# Reading an antibody interface, one mutant at a time

The target is a cyclic nucleotide-binding domain-containing protein from Rhodobacterales.

Target sequence: MAREQEPITVQKGQWIELTNSDVSILTFQVLEGEVEILRSAVQPAGAEKRGWLYGAGEGERAVALDEIAATGGARVWALGMSFPDAIVLVDHA

Starting antibody Fv: VH: EVQLVESGGGLVQPGGSLRLSCAASGFSLSGGSVHWVRQAPGKGLEWVAVIYTNTGSAAYADSVKGRFTISADTSKNTAYLQMNSLRAEDTAVYYCARREYSDGEMKIYWGQGTLVTVSS VL: DIQMTQSPSSLSASVGDRVTITCRASQDIIFFLAWYQQKPGKAPKLLIYSADTLQSGVPSRFSGSGSGTDFTLTISSLQPEDFATYYCQQEFGKTYTFGQGTKVEIK

This is the structural model for those sequences.
Amino acid sequence: MAREQEPITVQKGQWIELTNSDVSILTFQVLEGEVEILRSAVQPAGAEKRGWLYGAGEGERAVALDEIAATGGARVWALGMSFPDAIVLVDHA
Amino acid sequence: EVQLVESGGGLVQPGGSLRLSCAASGFSLSGGSVHWVRQAPGKGLEWVAVIYTNTGSAAYADSVKGRFTISADTSKNTAYLQMNSLRAEDTAVYYCARREYSDGEMKIYWGQGTLVTVSS
Amino acid sequence: DIQMTQSPSSLSASVGDRVTITCRASQDIIFFLAWYQQKPGKAPKLLIYSADTLQSGVPSRFSGSGSGTDFTLTISSLQPEDFATYYCQQEFGKTYTFGQGTKVEIK
């Protein structure tokens, strides 16, 4: 049985970091709502729109960060796109 | 084919009630949101209500709050708008619209609209 | 509720003209803004979402810009099929308020 991470709540219009350390791969699933997913070393600007769109039930299993973006550091962020708040399950390696 | 079909419109007296249906075919209403948008004759678009089908969370325009209730039954692939205490200003064509992410983009599907007339 | 104010309410233009329609939100909505086109007797058609993202199948003469409170729809060279009413809609709040519309008429 895979270890469940505590779900991350992503408020609409807020960039919330999914990662808590530098990673090379990421596993995530959107449990509720909609998000943009962006690779960035720092918190993106509020109006930044360079992320990939994911809806409920969608996600990535062990995606390499260079598949998200060719550059941008070793952190991954989610922007809430929906109300109520999006919920994202994440697992790091 | 992907289709939304509204039904249940008609003539009703002030203070009356109607229930509109929005039946989806060719795709599932699970996930995303369903909206009702109305347009009075010769007037602009007015957003009425939304439901997020996975959570059942809903919101309403101030003009209808307390009188209208949006709901969804994903087992029937149908959303509903229960309209109570109807007023003359509720006279409009009512559209349902389905908003979702699919294939990496936002998609929106519209029905053809159903006319509601509130008149003595 | 977030108020959306469009300008102008109507305009007259000729084929080939550049047309600009503005929309102002009563509060910061970041980029959560859509533009719709509507022709008489038809459901609205989505042109642009997230302020500047062109919907699939929409001609490239349509573009959107802005963030925060001020947004613009531009038609770079008006075509006969573009005579319609245009609406902005905010998608930020719990409600999804439309602007009052801009009617684009032939001159």
């Amino acid at each position: 049985m895979a270890r469940e991470q505590e779900p991350i709540t992503v408020q609409k219009g807020q960039w919330i970091e999914l990662t808590n350390s530098d990673v090379s791969i990421l596993t995530f699933q959107v449990l509720e709502g909609e998000v943009e997913i962006l690779r960035s070393a720092v918190q993106p600007a509020g109006a930044e729109k360079r992320g990939w769109l994911y809806g409920a039930g969608e996600g990535e299993r062990a995606v390499a960060l260079d598949e998200i973006a060719a550059t941008g550091g070793a952190r991954v962020w989610a922007l809430g796109m929906s109300f109520p708040d999006a919920i994202v399950l994440v697992d790091h390696a | 084919e992907v289709q939304l079909v509204e039904s249940g419109g008609g003539l009703v007296q002030p203070g009356g009630s109607l229930r509109l249906s929005c039946a989806a075919s060719g795709f599932s209403l699970s996930g995303g949101s369903v909206h009702w948008v109305r347009q009075a004759p010769g007037k602009g678009l007015e957003w009425v209500a939304v439901i997020y089908t996975n959570t059942g969370s809903a919101a309403y325009a101030d003009s209808v709050k307390g009188r209208f209730t949006i709901s969804a039954d994903t087992s029937k692939n149908t959303a509903y708008l229960q309209m109570n205490s109807l007023r003359a200003e509720d006279t409009a064509v009512y559209y349902c619209a389905r908003r979702e992410y699919s294939d990496g983009e936002m998609k929106i599907y519209w029905g053809q609209g159903t006319l509601v007339t509130v008149s003595s | 509720d977030i108020q959306m104010t469009q300008s102008p309410s109507s305009l007259s233009a000729s084929v080939g003209d550049r047309v600009t329609i503005t929309c102002r939100a009563s509060q910061d909505i970041i980029f959560f803004l859509a533009w719709y086109q509507q022709k008489p007797g038809k459901a609205p058609k989505l042109l642009i979402y997230s302020a500047d993202t062109l919907q699939s199948g929409v001609p490239s003469r349509f573009s959107g810009s802005g963030s925060g409170t001020d947004f613009t729809l531009t038609i770079s060279s008006l075509q006969p099929e573009d005579f319609a009413t245009y609406y902005c809609q905010q998608e930020f709040g719990k409600t999804y308020t439309f602007g009052q519309g801009t009617k684009v008429e032939i001159k």

Every structure here is a computed model, and every binding outcome is a prediction rather than a measurement.

## Heavy-chain loops and their light-chain neighbors

Numbering each chain sequentially, with H: for heavy, L: for light and no prefix for the target, what do you expect from N to L at position H:54 plus E to W at position H:100? The old residues only graze A56 and E34, respectively.

Result: The pair is predicted to be tolerated, with no clear change, so the starting design remains the parent sequence. Both new residues stay on the fringe, which may explain the indifference.

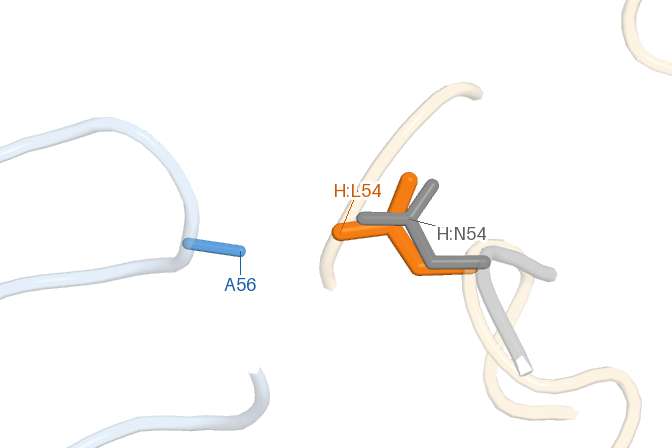
N to L at position H:54 near A56, with the old side chain gray, the new one orange and the target blue. The close-ups each come from a single predicted structure, whose polar contacts are dashed; the text goes by what most predictions agree on, which may be fewer bonds.

What happens with R to K at position H:99 and F to S at position L:32? H:R99 forms a salt bridge with E34, while L:F32 rests against K12, G13 and M81.

Result: This is a large predicted loss, and the parent sequence stays. The mutant cannot be placed reliably on the target. Lysine may miss arginine's bridging geometry, or serine may leave a gap, but we cannot separate the two.

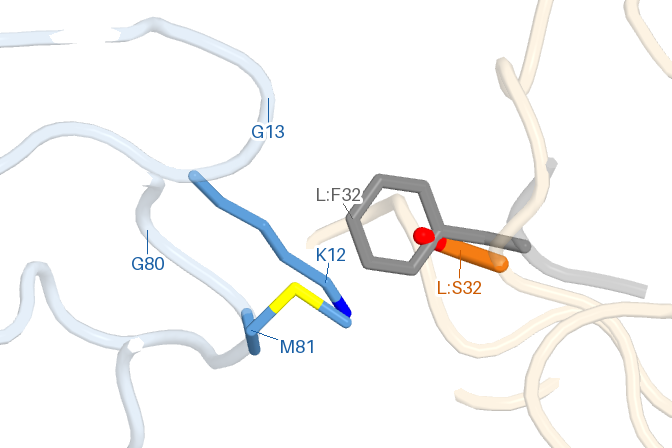
F to S at position L:32, with K12, G13 and M81.

How about Y to F at position L:49 with K to I at position L:94? The framework residue L:Y49 has no consistent target contact, and L:K94 lies against F83.

Result: The mutant is predicted to bind worse and is set aside. No dependable model of its complex emerges. Both mutations remove a polar group, but we have no contacts to show whether that matters.

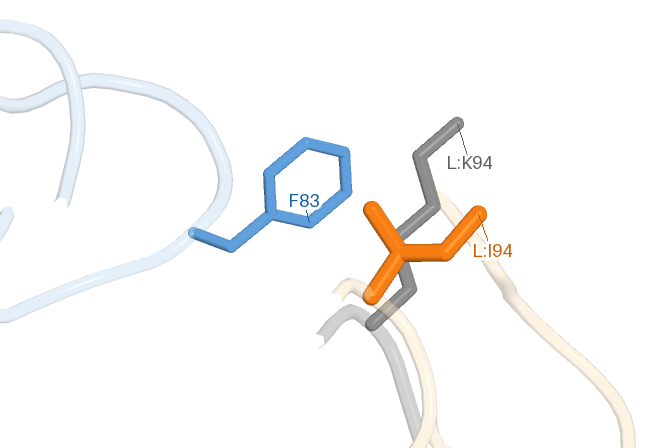
K to I at position L:94, beside F83.

H:Y101 leans on E34 and L53. What does Y to Q at position H:101 do?

Result: It scores level with the parent sequence and is not adopted. Glutamine keeps both contacts, adds Y54, and hydrogen-bonds to E58 and the backbones of L53 and G55. Those bonds may only repay the cost of losing the ring and taking an amide out of water.

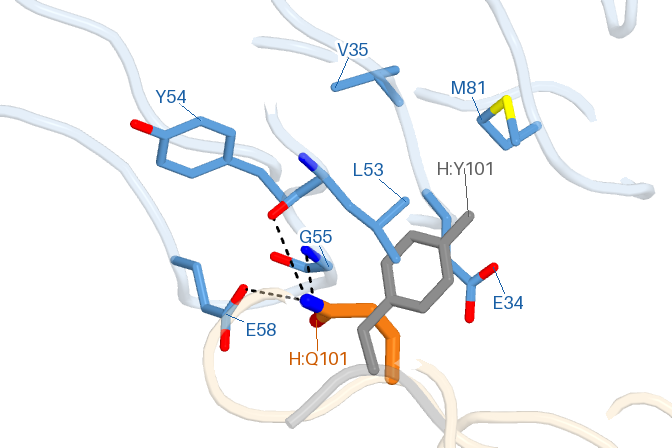
Y to Q at position H:101, among E34, L53, Y54, G55 and E58.

## Around K49, L53 and M81

What follows from F to L at position L:31 and F to Y at position L:92? L:F31 touches A47, K49, L79 and M81, and L:F92 makes a backbone hydrogen bond to K12.

Result: Together they are predicted to destabilize the complex severely, and both are dropped. The binding arrangement becomes uncertain. Branched leucine may fit poorly where a flat ring sat, or the added hydroxyl may disturb the loop near K12.

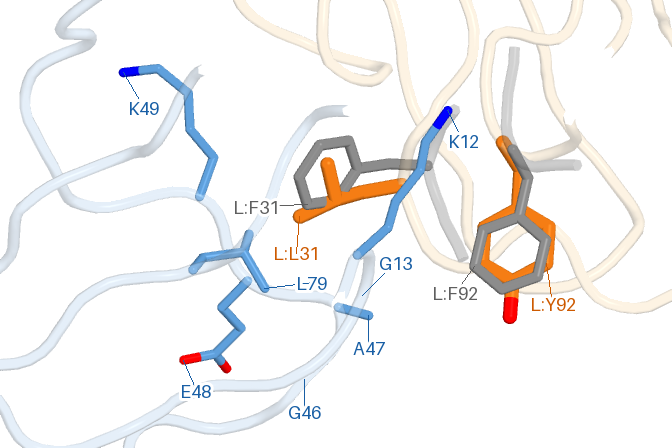
F to L at position L:31 and F to Y at position L:92, with K12, A47, K49 and L79.

L:S50 makes a backbone hydrogen bond to K49. How does S to W at position L:50 fare?

Result: It scores far below the parent sequence, which stands. There is no trustworthy placement to inspect, but crowding is a plausible cause, since a bulky indole replaces a small side chain close to the target.

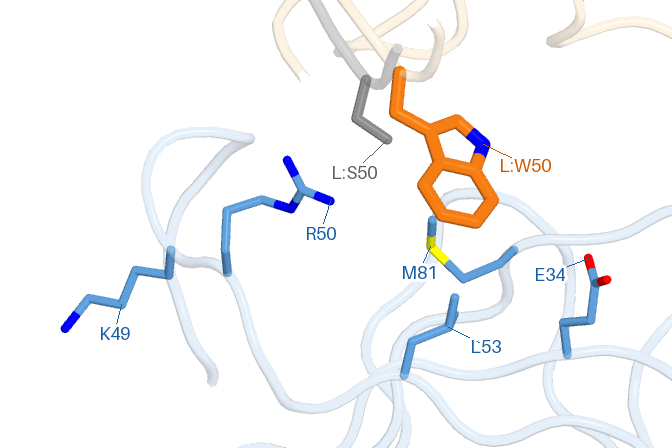
S to W at position L:50, near K49, R50, L53 and M81.

What would you predict for S to Y at position H:57 with F to Q at position L:32? H:S57 touches P84, and L:F32 meets K12, G13 and M81.

Result: There is no clear predicted gain or loss, and the parent sequence is kept. H:Y57 reaches both F83 and P84, while L:Q32 retains only M81. One change may offset the other, but in this pairing a ring at L:32 appears dispensable.

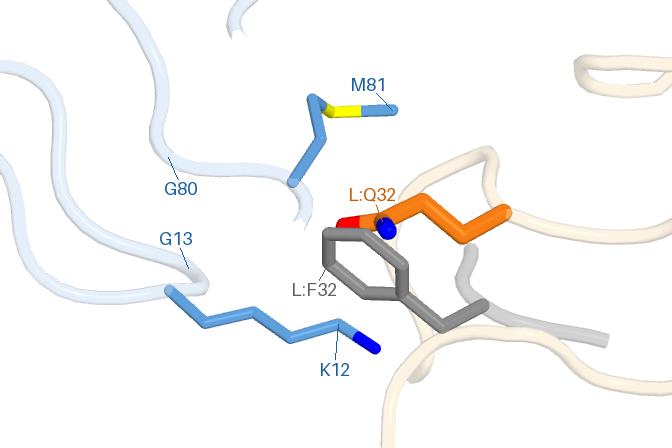
F to Q at position L:32, with K12, G13 and M81.

Return to the tyrosine resting on E34 and L53. What about Y to R at position H:101?

Result: The mutation is predicted to be very damaging and is discarded. The model gives no convincing bound arrangement. Despite the acidic E34 and E58 nearby, a long, charged side chain may fit badly beside L53, particularly with H:R99 already pairing with E34.

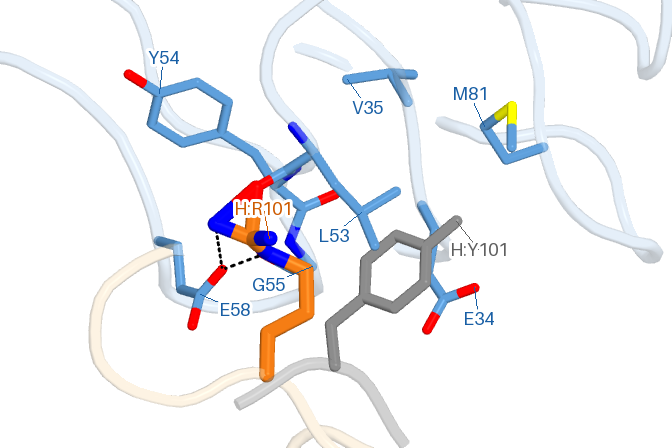
Y to R at position H:101, among E34, L53, Y54 and E58.

How does the complex respond to F to H at position L:31, where phenylalanine contacts A47, K49, L79 and M81?

Result: The mutant is predicted to bind better and becomes the parent sequence. Histidine hydrogen-bonds to E36 and R50 and lies against R50, suggesting that a flat, polar ring suits this charged patch. The heavy chain also resettles: H:V50 meets F83 and H:T55 meets E32, while H:Y52 trades P84 for S82 and loses its hydrogen bond to the F83 backbone.

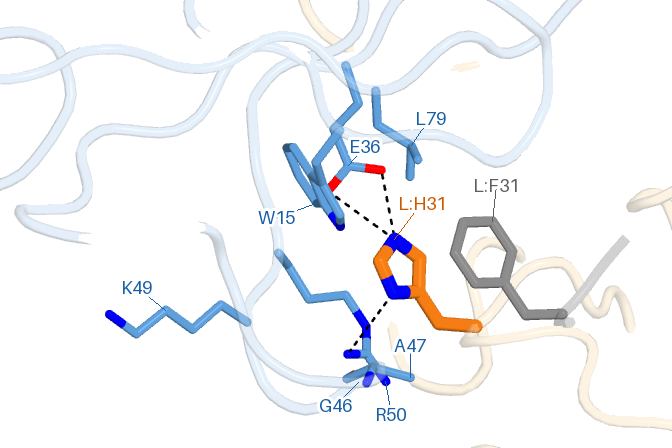
F to H at position L:31, with E36, A47, K49, R50 and L79.

## CDR-H3 and the F83 loop

H:D103 makes a backbone hydrogen bond to E58, with the two negative side chains close together. What comes of D to G at position H:103?

Result: The change is predicted to be neutral and is not carried forward. The backbone bond survives and the like-charge pairing disappears. Perhaps the repulsion is mild, or glycine's flexibility cancels the relief.

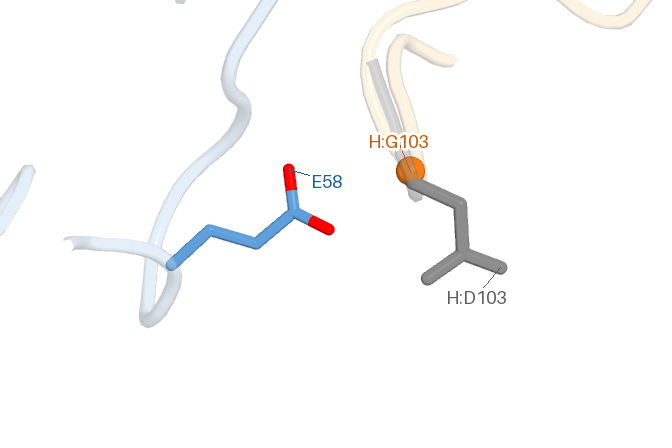
D to G at position H:103, beside E58.

What do you make of Y to F at position H:101 with K to E at position L:94? In the current parent sequence, H:Y101 contacts E34, L53, Y54 and M81, and L:K94 contacts F83.

Result: The pair gives a predicted gain, and both mutations enter the parent sequence. Each new residue keeps the same partners, while L:I30 picks up G13, L:F32 meets K12 and L:D52 settles against R50. Shedding the hydroxyl may ease burial, or glutamate may suit the surroundings of K12, but neither effect is isolated.

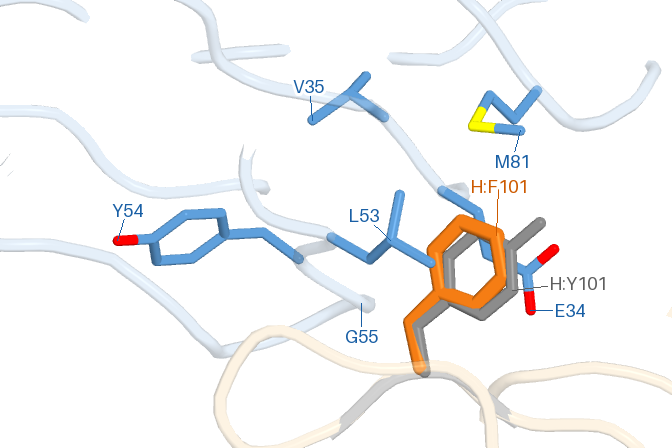
Y to F at position H:101, among E34, L53, Y54 and M81.

H:Y52 sits against S82 and F83, while L:T53 just brushes R50. Where do Y to E at position H:52 and T to I at position L:53 take us?

Result: This mutant scores below the parent sequence and is left behind. H:E52 touches F83 and P84, L:I53 remains peripheral, and both H:N54 and H:T55 lose contact with E32. A new negative charge might push that loop away from E32, although the light-chain mutation could contribute.

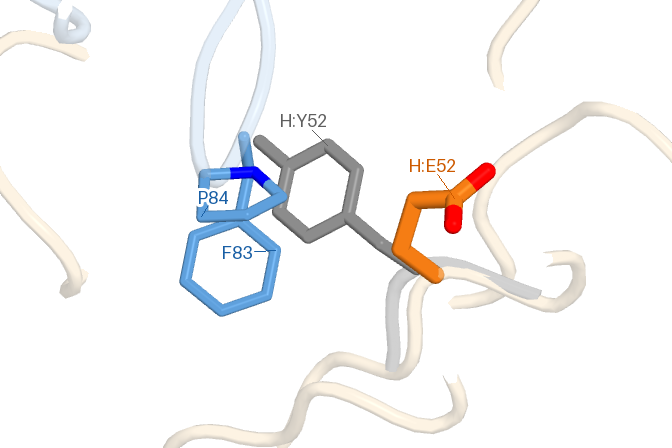
Y to E at position H:52 near F83 and P84, with the old binder overlaid on the new pose.

## G13 and the L53 strand

What is the effect of E to M at position H:105 with I to M at position L:30? H:E105 makes only glancing contact with L53, and L:I30 rests on G13.

Result: The mutations are predicted to stabilize the complex, making this the new parent sequence. L:M30 keeps G13 and extends to L79, while H:M105 still hardly reaches L53. Methionine's flexible reach toward L79 is a plausible reason, though removing the charge at H:105 may also count.

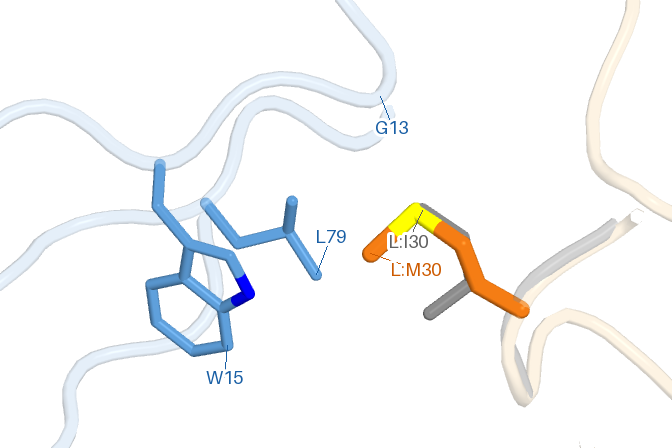
I to M at position L:30, with G13, W15 and L79.

H:A58 skims F83, and H:F101 nestles among E34, L53, Y54 and M81. How would you judge A to L at position H:58 with F to W at position H:101?

Result: The mutant is predicted to bind far worse, so the parent sequence holds. H:L58 stays marginal. Tryptophan gains G55 and a hydrogen bond to E58 but loses Y54 and M81, and CDR-H2 gives up contacts with E32, S82 and F83. The larger ring may shift the binder, though leucine could also disturb its own loop.

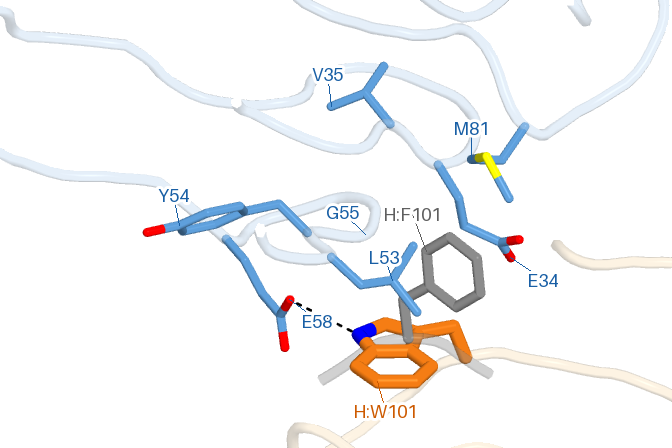
F to W at position H:101, among E34, L53, Y54, E58 and M81.

What should we expect from G to M at position H:104 and E to W at position L:91? H:G104 hydrogen-bonds backbone to backbone with L53, and L:E91 makes a backbone hydrogen bond to K12.

Result: The mutant scores about the same as the parent sequence, which is retained. Both bonds persist, H:M104 adds W52 and Y54, and L:W91 adds M81. The contacts do not explain why this extra packing brings no predicted gain.

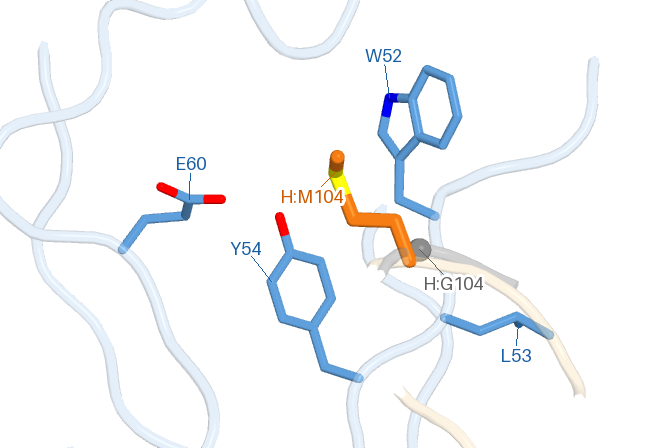
G to M at position H:104, beside W52, L53 and Y54.

## The whole interface

The best design carries Y to F at position H:101, E to M at position H:105, I to M at position L:30, F to H at position L:31 and K to E at position L:94. It is predicted to bind far better than the start, and its interface is modeled with confidence.

Final sequence: VH: EVQLVESGGGLVQPGGSLRLSCAASGFSLSGGSVHWVRQAPGKGLEWVAVIYTNTGSAAYADSVKGRFTISADTSKNTAYLQMNSLRAEDTAVYYCARREFSDGMMKIYWGQGTLVTVSS VL: DIQMTQSPSSLSASVGDRVTITCRASQDIMHFLAWYQQKPGKAPKLLIYSADTLQSGVPSRFSGSGSGTDFTLTISSLQPEDFATYYCQQEFGETYTFGQGTKVEIK

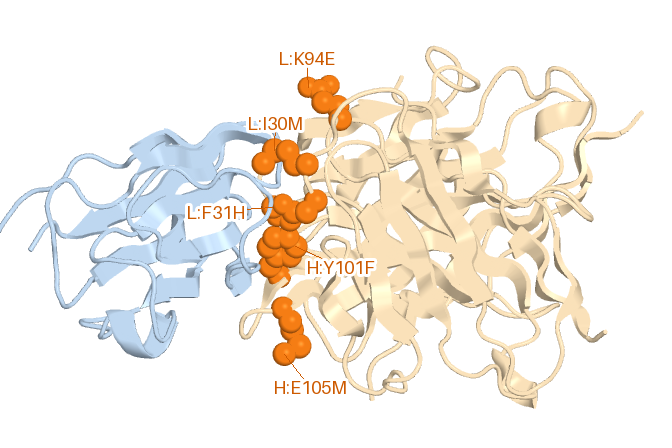
The final complex, with the target pale blue, the binder pale orange and the side chains that differ from the start as orange spheres.

So what does this target want? The predictions favor a polar ring at L:31, facing E36 and R50. Histidine there is the only mutation predicted to be advantageous in isolation. They also favor phenylalanine at H:101 against E34, L53, Y54 and M81, glutamate at L:94 beside F83, and methionine at L:30 reaching L79, although each arrives with a second mutation. Tyrosine and glutamine are also workable at H:101.

Around these, the favored model pairs opposite charges, H:R99 with E34 and L:D52 with R50. CDR-H2, including the aromatic H:Y52, gathers around F83, while H:N54 hydrogen-bonds to E32. L:F32 covers K12, L79 and M81, and CDR-L3 hydrogen-bonds to K12. The backbone bonds at H:103, H:104 and L:91 survive the side-chain changes tried.

The predictions argue most directly against tryptophan at L:50 and arginine at H:101. Paired mutants also cast suspicion on tryptophan at H:101, glutamate at H:52, lysine at H:99, leucine at L:31 and serine at L:32. Overall, they favor side chains matched to the local space and polarity, and added contacts alone do not ensure a predicted gain.